Designing a nanobody against craniofacial development protein 2-like

How does a binder grip a surface where acidic side chains lie among hydrophobic ones, with an arginine in their midst? Covering hydrophobic groups usually pays, but burying charges without partners is costly. A largely helical site on craniofacial development protein 2-like, from Sitophilus oryzae, poses this problem.

Target sequence: METEDQKLNIVSVYSPEDNKPKQERESFYDQLQNTIQSLPSDQQILILGDFNARIGNQIIPGIKQRFNENVLNDNGELMIDLCRFNELRINNTFYDHKEQHKFTFSNTRGHRSTIDYIVTNRYIHPLQILDIRTLNSADVGSDHSLLLAKIKLKFKPHKKLGQATQEVKINIESLWDLSIK

Starting nanobody: QVQLQESGGGLVQAGGSLRLSCATSTHLSDDYDMAWFRQAPGKEREFVAVLILRLKRTDYANSVKNRFTISRDNAKNTVYLQMNSLKPEDTAVYYCAAVPRNGGLYYPEDYKNWGQGTQVTVSS

Computed backbone of the complex, before any changes:
Amino acid sequence: METEDQKLNIVSVYSPEDNKPKQERESFYDQLQNTIQSLPSDQQILILGDFNARIGNQIIPGIKQRFNENVLNDNGELMIDLCRFNELRINNTFYDHKEQHKFTFSNTRGHRSTIDYIVTNRYIHPLQILDIRTLNSADVGSDHSLLLAKIKLKFKPHKKLGQATQEVKINIESLWDLSIK
Amino acid sequence: QVQLQESGGGLVQAGGSLRLSCATSTHLSDDYDMAWFRQAPGKEREFVAVLILRLKRTDYANSVKNRFTISRDNAKNTVYLQMNSLKPEDTAVYYCAAVPRNGGLYYPEDYKNWGQGTQVTVSS
Repeated sequence: METEDQKLNIVSVYSPEDNKPKQERESFYDQLQNTIQSLPSDQQILILGDFNARIGNQIIPGIKQRFNENVLNDNGELMIDLCRFNELRINNTFYDHKEQHKFTFSNTRGHRSTIDYIVTNRYIHPLQILDIRTLNSADVGSDHSLLLAKIKLKFKPHKKLGQATQEVKINIESLWDLSIK
Repeated sequence: QVQLQESGGGLVQAGGSLRLSCATSTHLSDDYDMAWFRQAPGKEREFVAVLILRLKRTDYANSVKNRFTISRDNAKNTVYLQMNSLKPEDTAVYYCAAVPRNGGLYYPEDYKNWGQGTQVTVSS
């Protein structure tokens, strides 16, 4: 049973690159785990941003699907373990898009990867995630592309007088870039 | 393939303690995560505890939190389940299980490698 009184918790992330010291990368994922555990276990959780993680295309039921690149790096293993431990869904991998809509990063040598993700817990039902894709129509002056997620949010009126009044409080740390150039 | 052998089961009075062991046929590496499940008569196999090595974290079913502890001794290729403050409802066959690091953690269907099980009976 889902309650519409629950808050939506948004966590924005920026992980150390895969080439950083192992202790630094592991500390980041440990802090992320602590943040997740600090949130009420029965509320909606949305984690998004730059995980600096390449997670491969191996299917893990309920967590990730095959619609992803076939490269797995060390940060990818940490991210997968975090998601396995917390039963989190890596939504990007569930949408079968052409390659230009999958990769989120491109370096100056033309190498592309997916390292930016939209991750949800079980209180955001998969049917609420309508689409996830990388936007190709703009260049934002970054080696990262914009990532668009269309999410259907539902909530109930709080007042017993039958009025449908809903205040949605979002704790956003403006860390992701939605600009298109 | 990993072969798993549980031991340490038996009869114990309520409030007592028991330590289960799960020995492996090969050295456990960072390639596997380890878990304990249990199956009471007439019930489905249910999650008890998991140890995820890369995150250095453990998790437990709500029914056993603060009473059971999963741990690992790499030198002996052994995973343990320390069970304290046992209750009659803990009576079950306990299974050790291993999953490659590309599988889920909390459901029996996530695990391909199982031991034969060891009986734990808690009398009141």

All structures and effects on binding here are computed, not measured. Numbering is sequential along each chain, not by antibody convention. Replacements are always in the nanobody, whose binding loops are CDR1, CDR2 and CDR3. Each candidate is compared with the parent sequence, the best design so far.

The first candidate puts isoleucine in place of Gly104 and glutamate in place of Tyr106, both in CDR3, and is predicted to bind far worse. Gly104 grazes target Ile60, while Tyr106 lies against target Phe85 and Glu87 and hydrogen-bonds to the Phe85 backbone. The candidate cannot be placed reliably, but glutamate may repel Glu87.

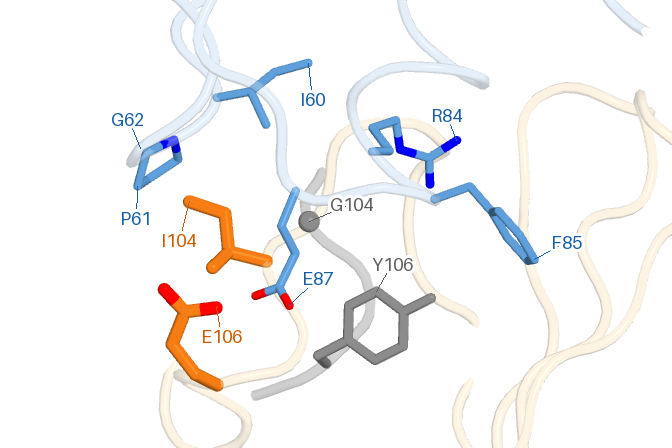
Replacements Ile104 and Glu106 (orange, old side chains gray) are overlaid on the parent's pose near target Ile60, Phe85 and Glu87 (blue). Throughout, dashed lines are the polar contacts of just the one model drawn; the text goes by what most predictions agree on, which may be fewer bonds.

With isoleucine in place of Arg57, proline in place of Leu105 and isoleucine in place of Tyr107, predicted binding is much weaker. Arg57 in CDR2 forms a salt bridge with target Asp30 and hydrogen-bonds to Asn34 and Gln37. In CDR3, Leu105 rests against target Arg84 and Tyr107 hydrogen-bonds to Glu87. The new arrangement is uncertain, but isoleucine side chains cannot supply those polar bonds.

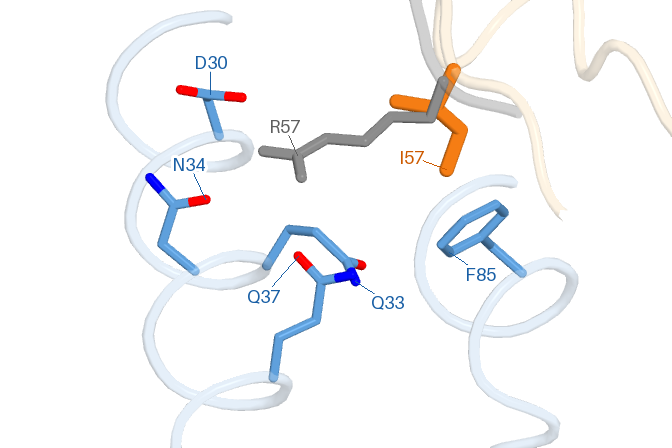
Replacement Ile57 is overlaid near target Asp30, Asn34 and Gln37.

Leucine in place of Ile52 and phenylalanine in place of Leu55, both in CDR2, give a better predicted binder. Both original residues touch target Asp81 and Phe85. Leu52 keeps only Phe85, whereas Phe55 keeps both and adds Gln33 and Leu82. The ring's broader reach may outweigh nanobody Arg54's lost packing against target Leu78 and Asp81, though neither replacement is tested alone. Both carry forward.

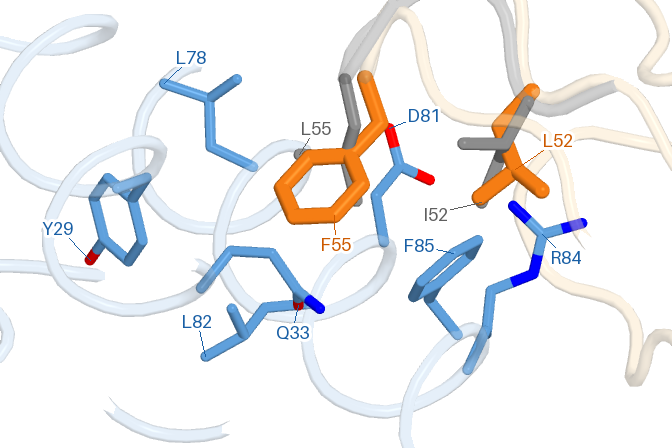
Replacements Leu52 and Phe55 appear with target Gln33, Asp81, Leu82 and Phe85.

Serine in place of Leu53 in CDR2, with glycine in place of Pro100 in CDR3, is computed to be favorable. Position 53 makes no lasting target contact either way, and position 100 keeps its backbone hydrogen bond to target Arg84. The contacts do not explain the gain, although glycine may let the loop relax. Both join the parent sequence.

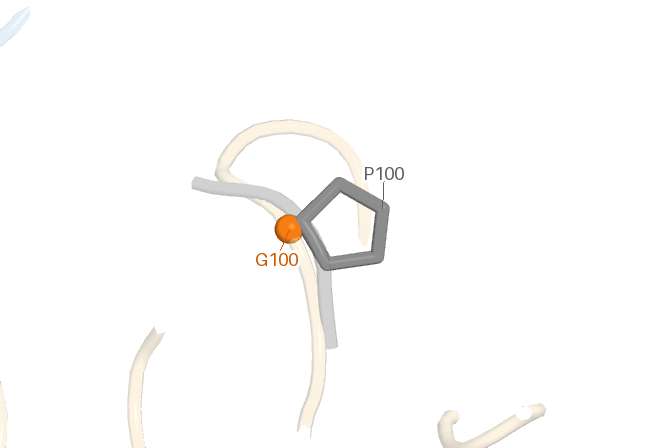
Replacement Gly100 is shown, with no target residue close enough to draw.

Serine in place of Gly100 and tryptophan in place of Tyr106 are together expected to reduce affinity. Ser100 preserves the backbone bond to target Arg84. Trp106 still touches target Phe85 and Glu87, but its hydrogen bond moves from the backbone of Phe85 to that of Arg84, possibly a less comfortable fit.

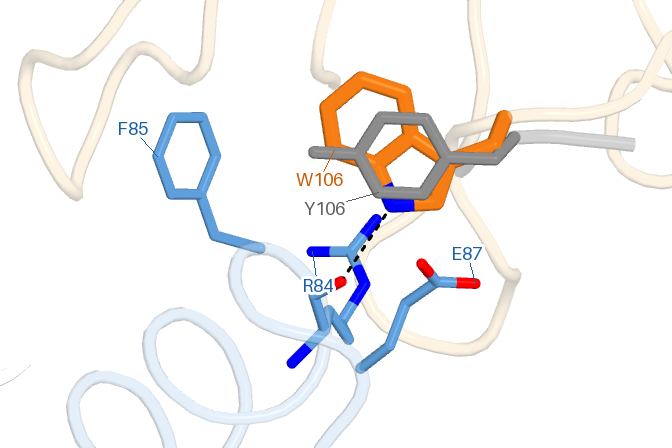
Replacement Trp106 appears with target Arg84, Phe85 and Glu87.

A candidate with lysine in place of Leu52, tryptophan in place of Gly100 and valine in place of Asn102 is a far poorer predicted binder. In the parent sequence, Leu52 now touches target Asp81 as well as Phe85, Gly100 bonds to Arg84, and Asn102 in CDR3 meets Gln58. No dependable complex emerges, perhaps because of charge beside Phe85 or bulk at position 100.

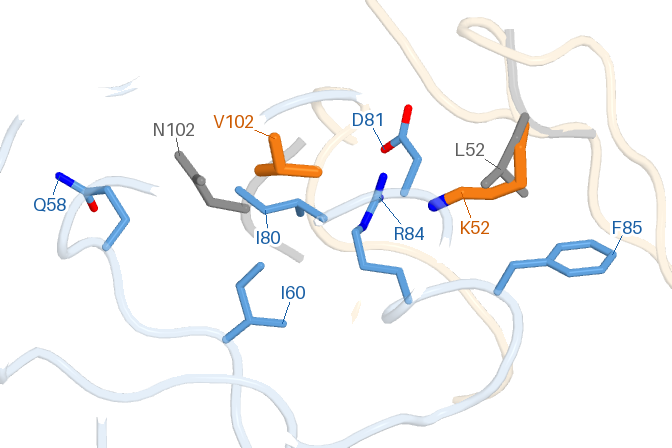
Replacements Lys52 and Val102 are overlaid near target Gln58, Asp81 and Phe85.

With serine in place of Asp30 in CDR1, plus arginine in place of Gly104 and aspartate in place of Lys112 in CDR3, predicted binding is stronger. Gly104 only brushes target Ile60 and Arg84, whereas the long Arg104 side chain settles against Pro61. That contact plausibly helps, but nanobody positions 30 and 112, with no persistent target contact before or after, could contribute indirectly. All three replacements are kept.

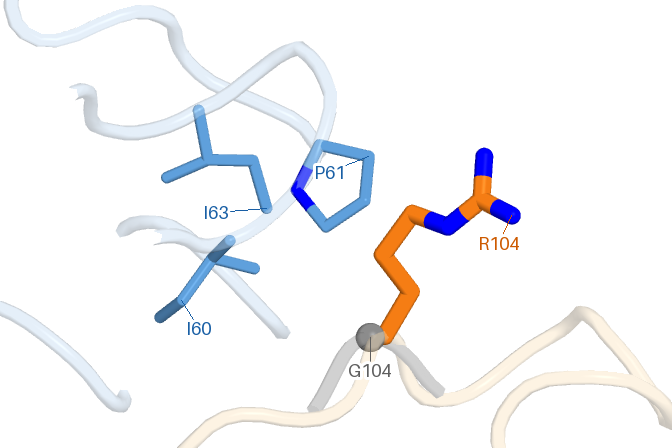
Replacement Arg104 appears with target Ile60, Pro61 and Ile63.

Isoleucine in place of Leu52, alanine in place of Tyr107 and glutamate in place of Asp110 are computed to be unfavorable together. Position 52 retains target Asp81 and Phe85, and position 110 in CDR3 still skims Pro61. Alanine cannot make tyrosine's hydrogen bond to target Glu87, a likely cost, and nanobody Arg101 also loses contact with target Leu72.

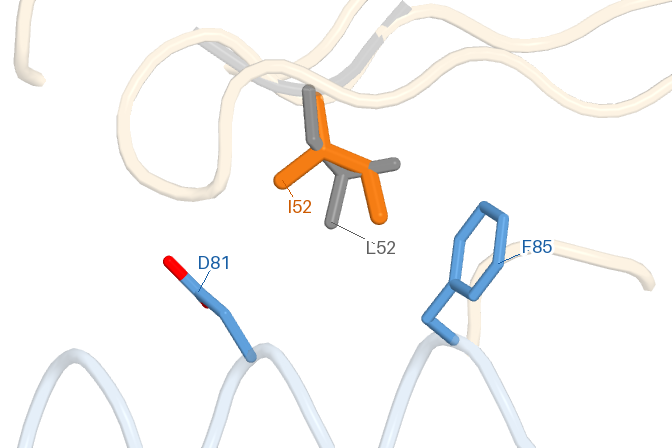
Replacement Ile52 appears with target Asp81 and Phe85.

Histidine in place of Arg54, tryptophan in place of Gly100 and tyrosine in place of Gly103 yield a much poorer predicted binder. Arg54 forms salt bridges with target Glu77 and Asp81, and both CDR3 glycines bond through their backbones to Arg84. The new contacts are unresolved, but mostly neutral histidine would probably forfeit the bridges, and large rings may crowd the loop.

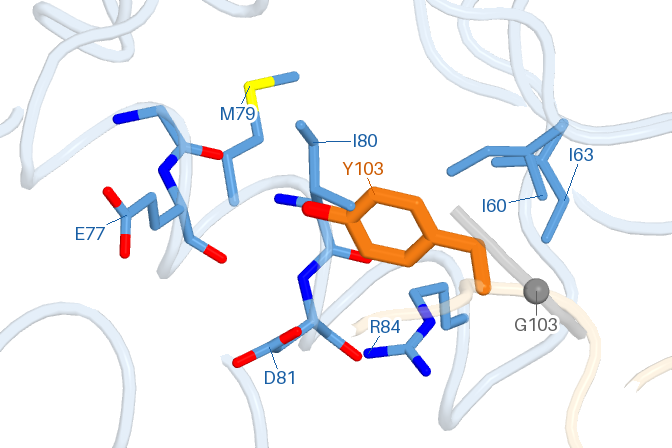
Replacement Tyr103 is overlaid near target Ile80, Asp81 and Arg84.

The candidate with leucine in place of Gly100 and phenylalanine in place of Tyr106 is predicted to bind worse. Phe106 touches target Phe85 and Glu87 but lacks the hydroxyl that bonds to the Phe85 backbone. Nanobody positions 100 and 101 lose their backbone bonds to target Arg84, and Arg101 loses packing against Leu72 and Glu77, suggesting a shifted loop. Nanobody Asp31 also nears the like-charged Glu77.

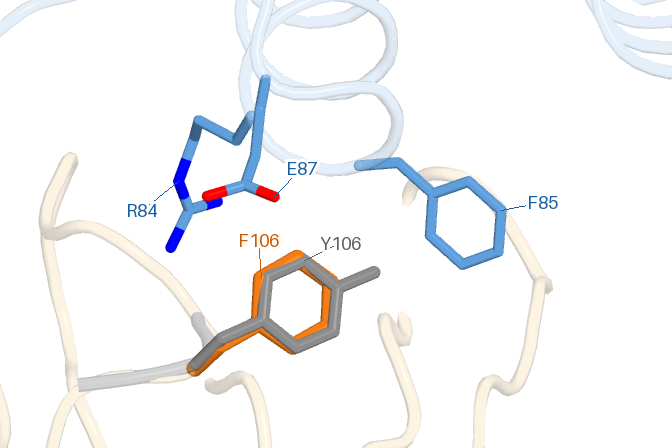
Replacement Phe106 appears with target Arg84, Phe85 and Glu87.

Aspartate in place of Gly103, with glutamine in place of Arg104, is expected to reduce affinity sharply. The parent residues supply a backbone bond to target Arg84 and contact with Pro61, respectively. With no trustworthy placement, the cause is unclear, though aspartate may be both cramped and repelled by nearby acids.

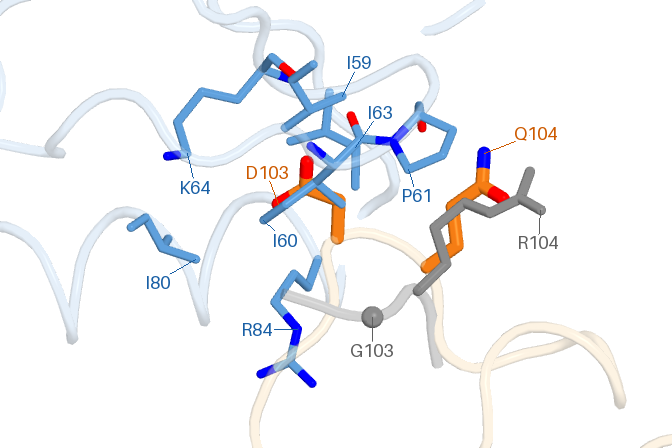
Replacements Asp103 and Gln104 are overlaid near target Pro61, Ile80 and Arg84.

With glutamine in place of Arg57 and tryptophan in place of Leu105, predicted binding is far weaker. Arg57 ties together target Asp30, Asn34 and Gln37, while Leu105 lies against Arg84 and Phe85. The resulting geometry is uncertain, but shorter, neutral glutamine cannot form the Asp30 salt bridge, and tryptophan may be too large.

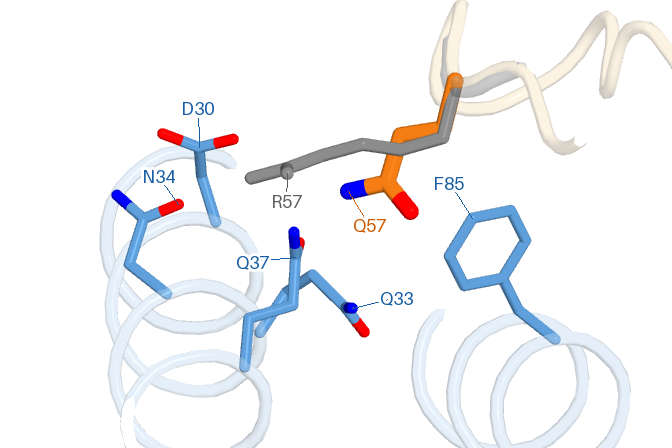
Replacement Gln57 is overlaid near target Asp30, Asn34 and Gln37.

Asparagine in place of Asp33, glutamate in place of Gly100 and tryptophan in place of Tyr106 are computed to be highly unfavorable together. Asp33 in CDR1 sits near the like-charged target Asp81 but forms a salt bridge with Arg84. No reliable complex is found. Losing that bridge may compound disturbances to the bonds from Gly100 and Tyr106 to target Arg84 and Phe85.

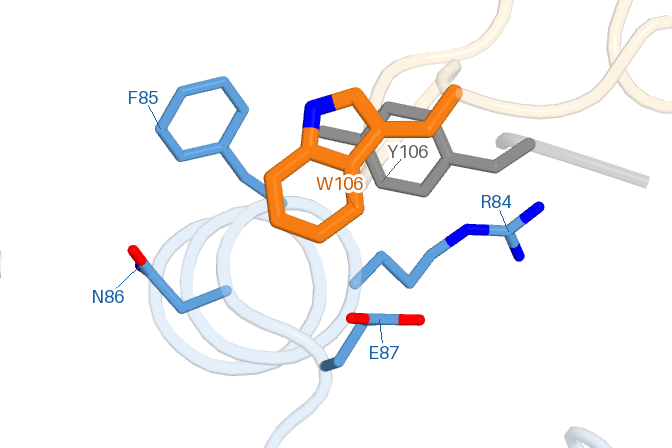
Replacement Trp106 appears with target Arg84, Phe85, Asn86 and Glu87.

Arginine in place of Phe55 and isoleucine in place of Arg101 make a far poorer predicted binder. Arg55 gains a salt bridge to target Asp30 and touches Leu78, but abandons the ring's contacts, while nanobody Arg57 loses its bonds to target Asn34 and Gln37. In CDR3, Ile101 keeps the backbone bond to target Arg84 but gives up the Glu77 salt bridge and Leu72 contact. The new charge pair apparently cannot repay these losses.

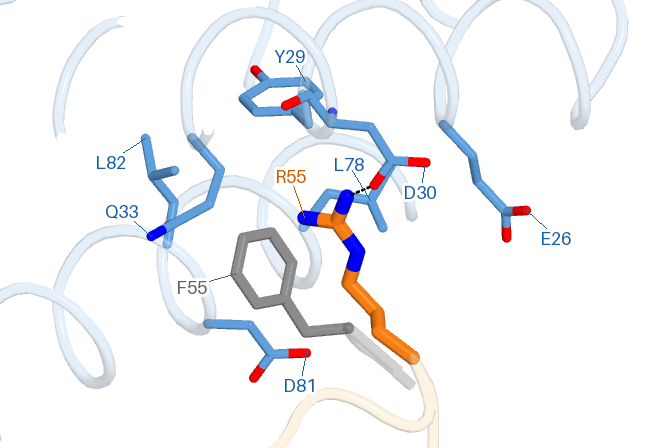
Replacement Arg55 appears with target Asp30, Gln33, Leu78 and Leu82.

Given glutamate in place of Gly100 and leucine in place of Arg104, the nanobody is predicted to bind much worse. Glu100 only grazes target Arg84, losing the backbone bond without gaining a salt bridge. Leu104 meets target Ile63 instead of Pro61, and Arg101 loses packing against target Leu72 and Glu77, which suggests that CDR3 is displaced.

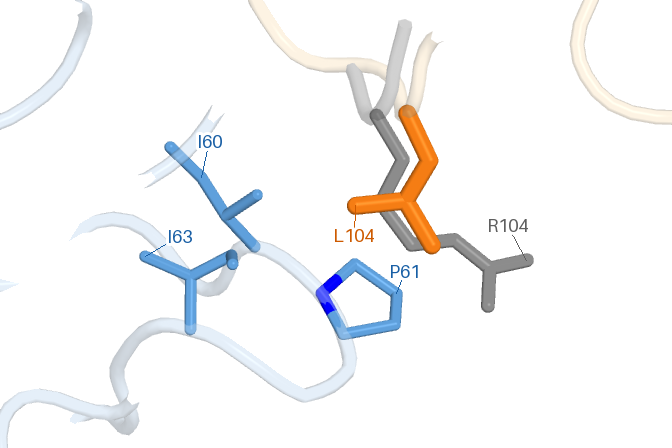
Replacement Leu104 appears with target Ile60, Pro61 and Ile63.

The best design overall is the seventh candidate, carrying Ser30, Leu52, Ser53, Phe55, Gly100, Arg104 and Asp112. It is predicted to bind far better than the starting nanobody, with a confidently modelled interface.

Final sequence: QVQLQESGGGLVQAGGSLRLSCATSTHLSSDYDMAWFRQAPGKEREFVAVLLSRFKRTDYANSVKNRFTISRDNAKNTVYLQMNSLKPEDTAVYYCAAVGRNGRLYYPEDYDNWGQGTQVTVSS

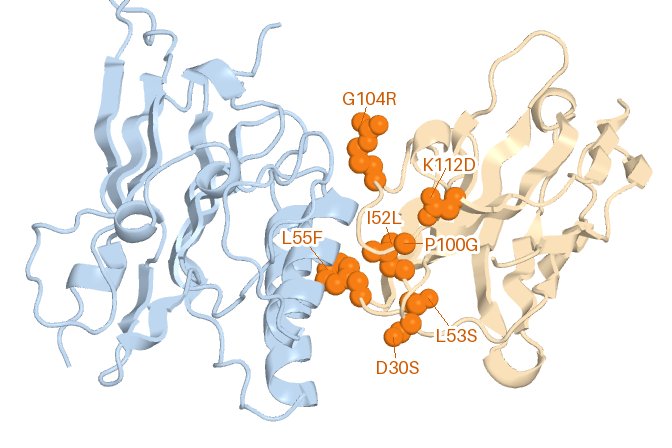
The final complex shows the target in pale blue and the nanobody in pale orange, with changed side chains as orange spheres.

The predictions favor a binder that surrounds target Arg84 and Phe85 and pairs with the neighboring acids. On the nanobody, Leu52, Phe55 and Leu105 give Phe85 hydrophobic cover, while Asp33 and the backbone at 100, 101 and 103 hold Arg84. Arginines at 54, 57 and 101 answer target Asp30, Glu77 and Asp81, and Arg104 reaches Pro61. Tyrosines at 106 and 107 offer hydroxyls to the target's Phe85 backbone and Glu87.

Because every candidate combines replacements, individual preferences remain inferences. The predictions favor keeping glycine at nanobody positions 100 and 103 and avoiding bulky or acidic residues there. They also argue against charge at 52 or 55, swapping either tyrosine, and removing the salt-bridging arginines.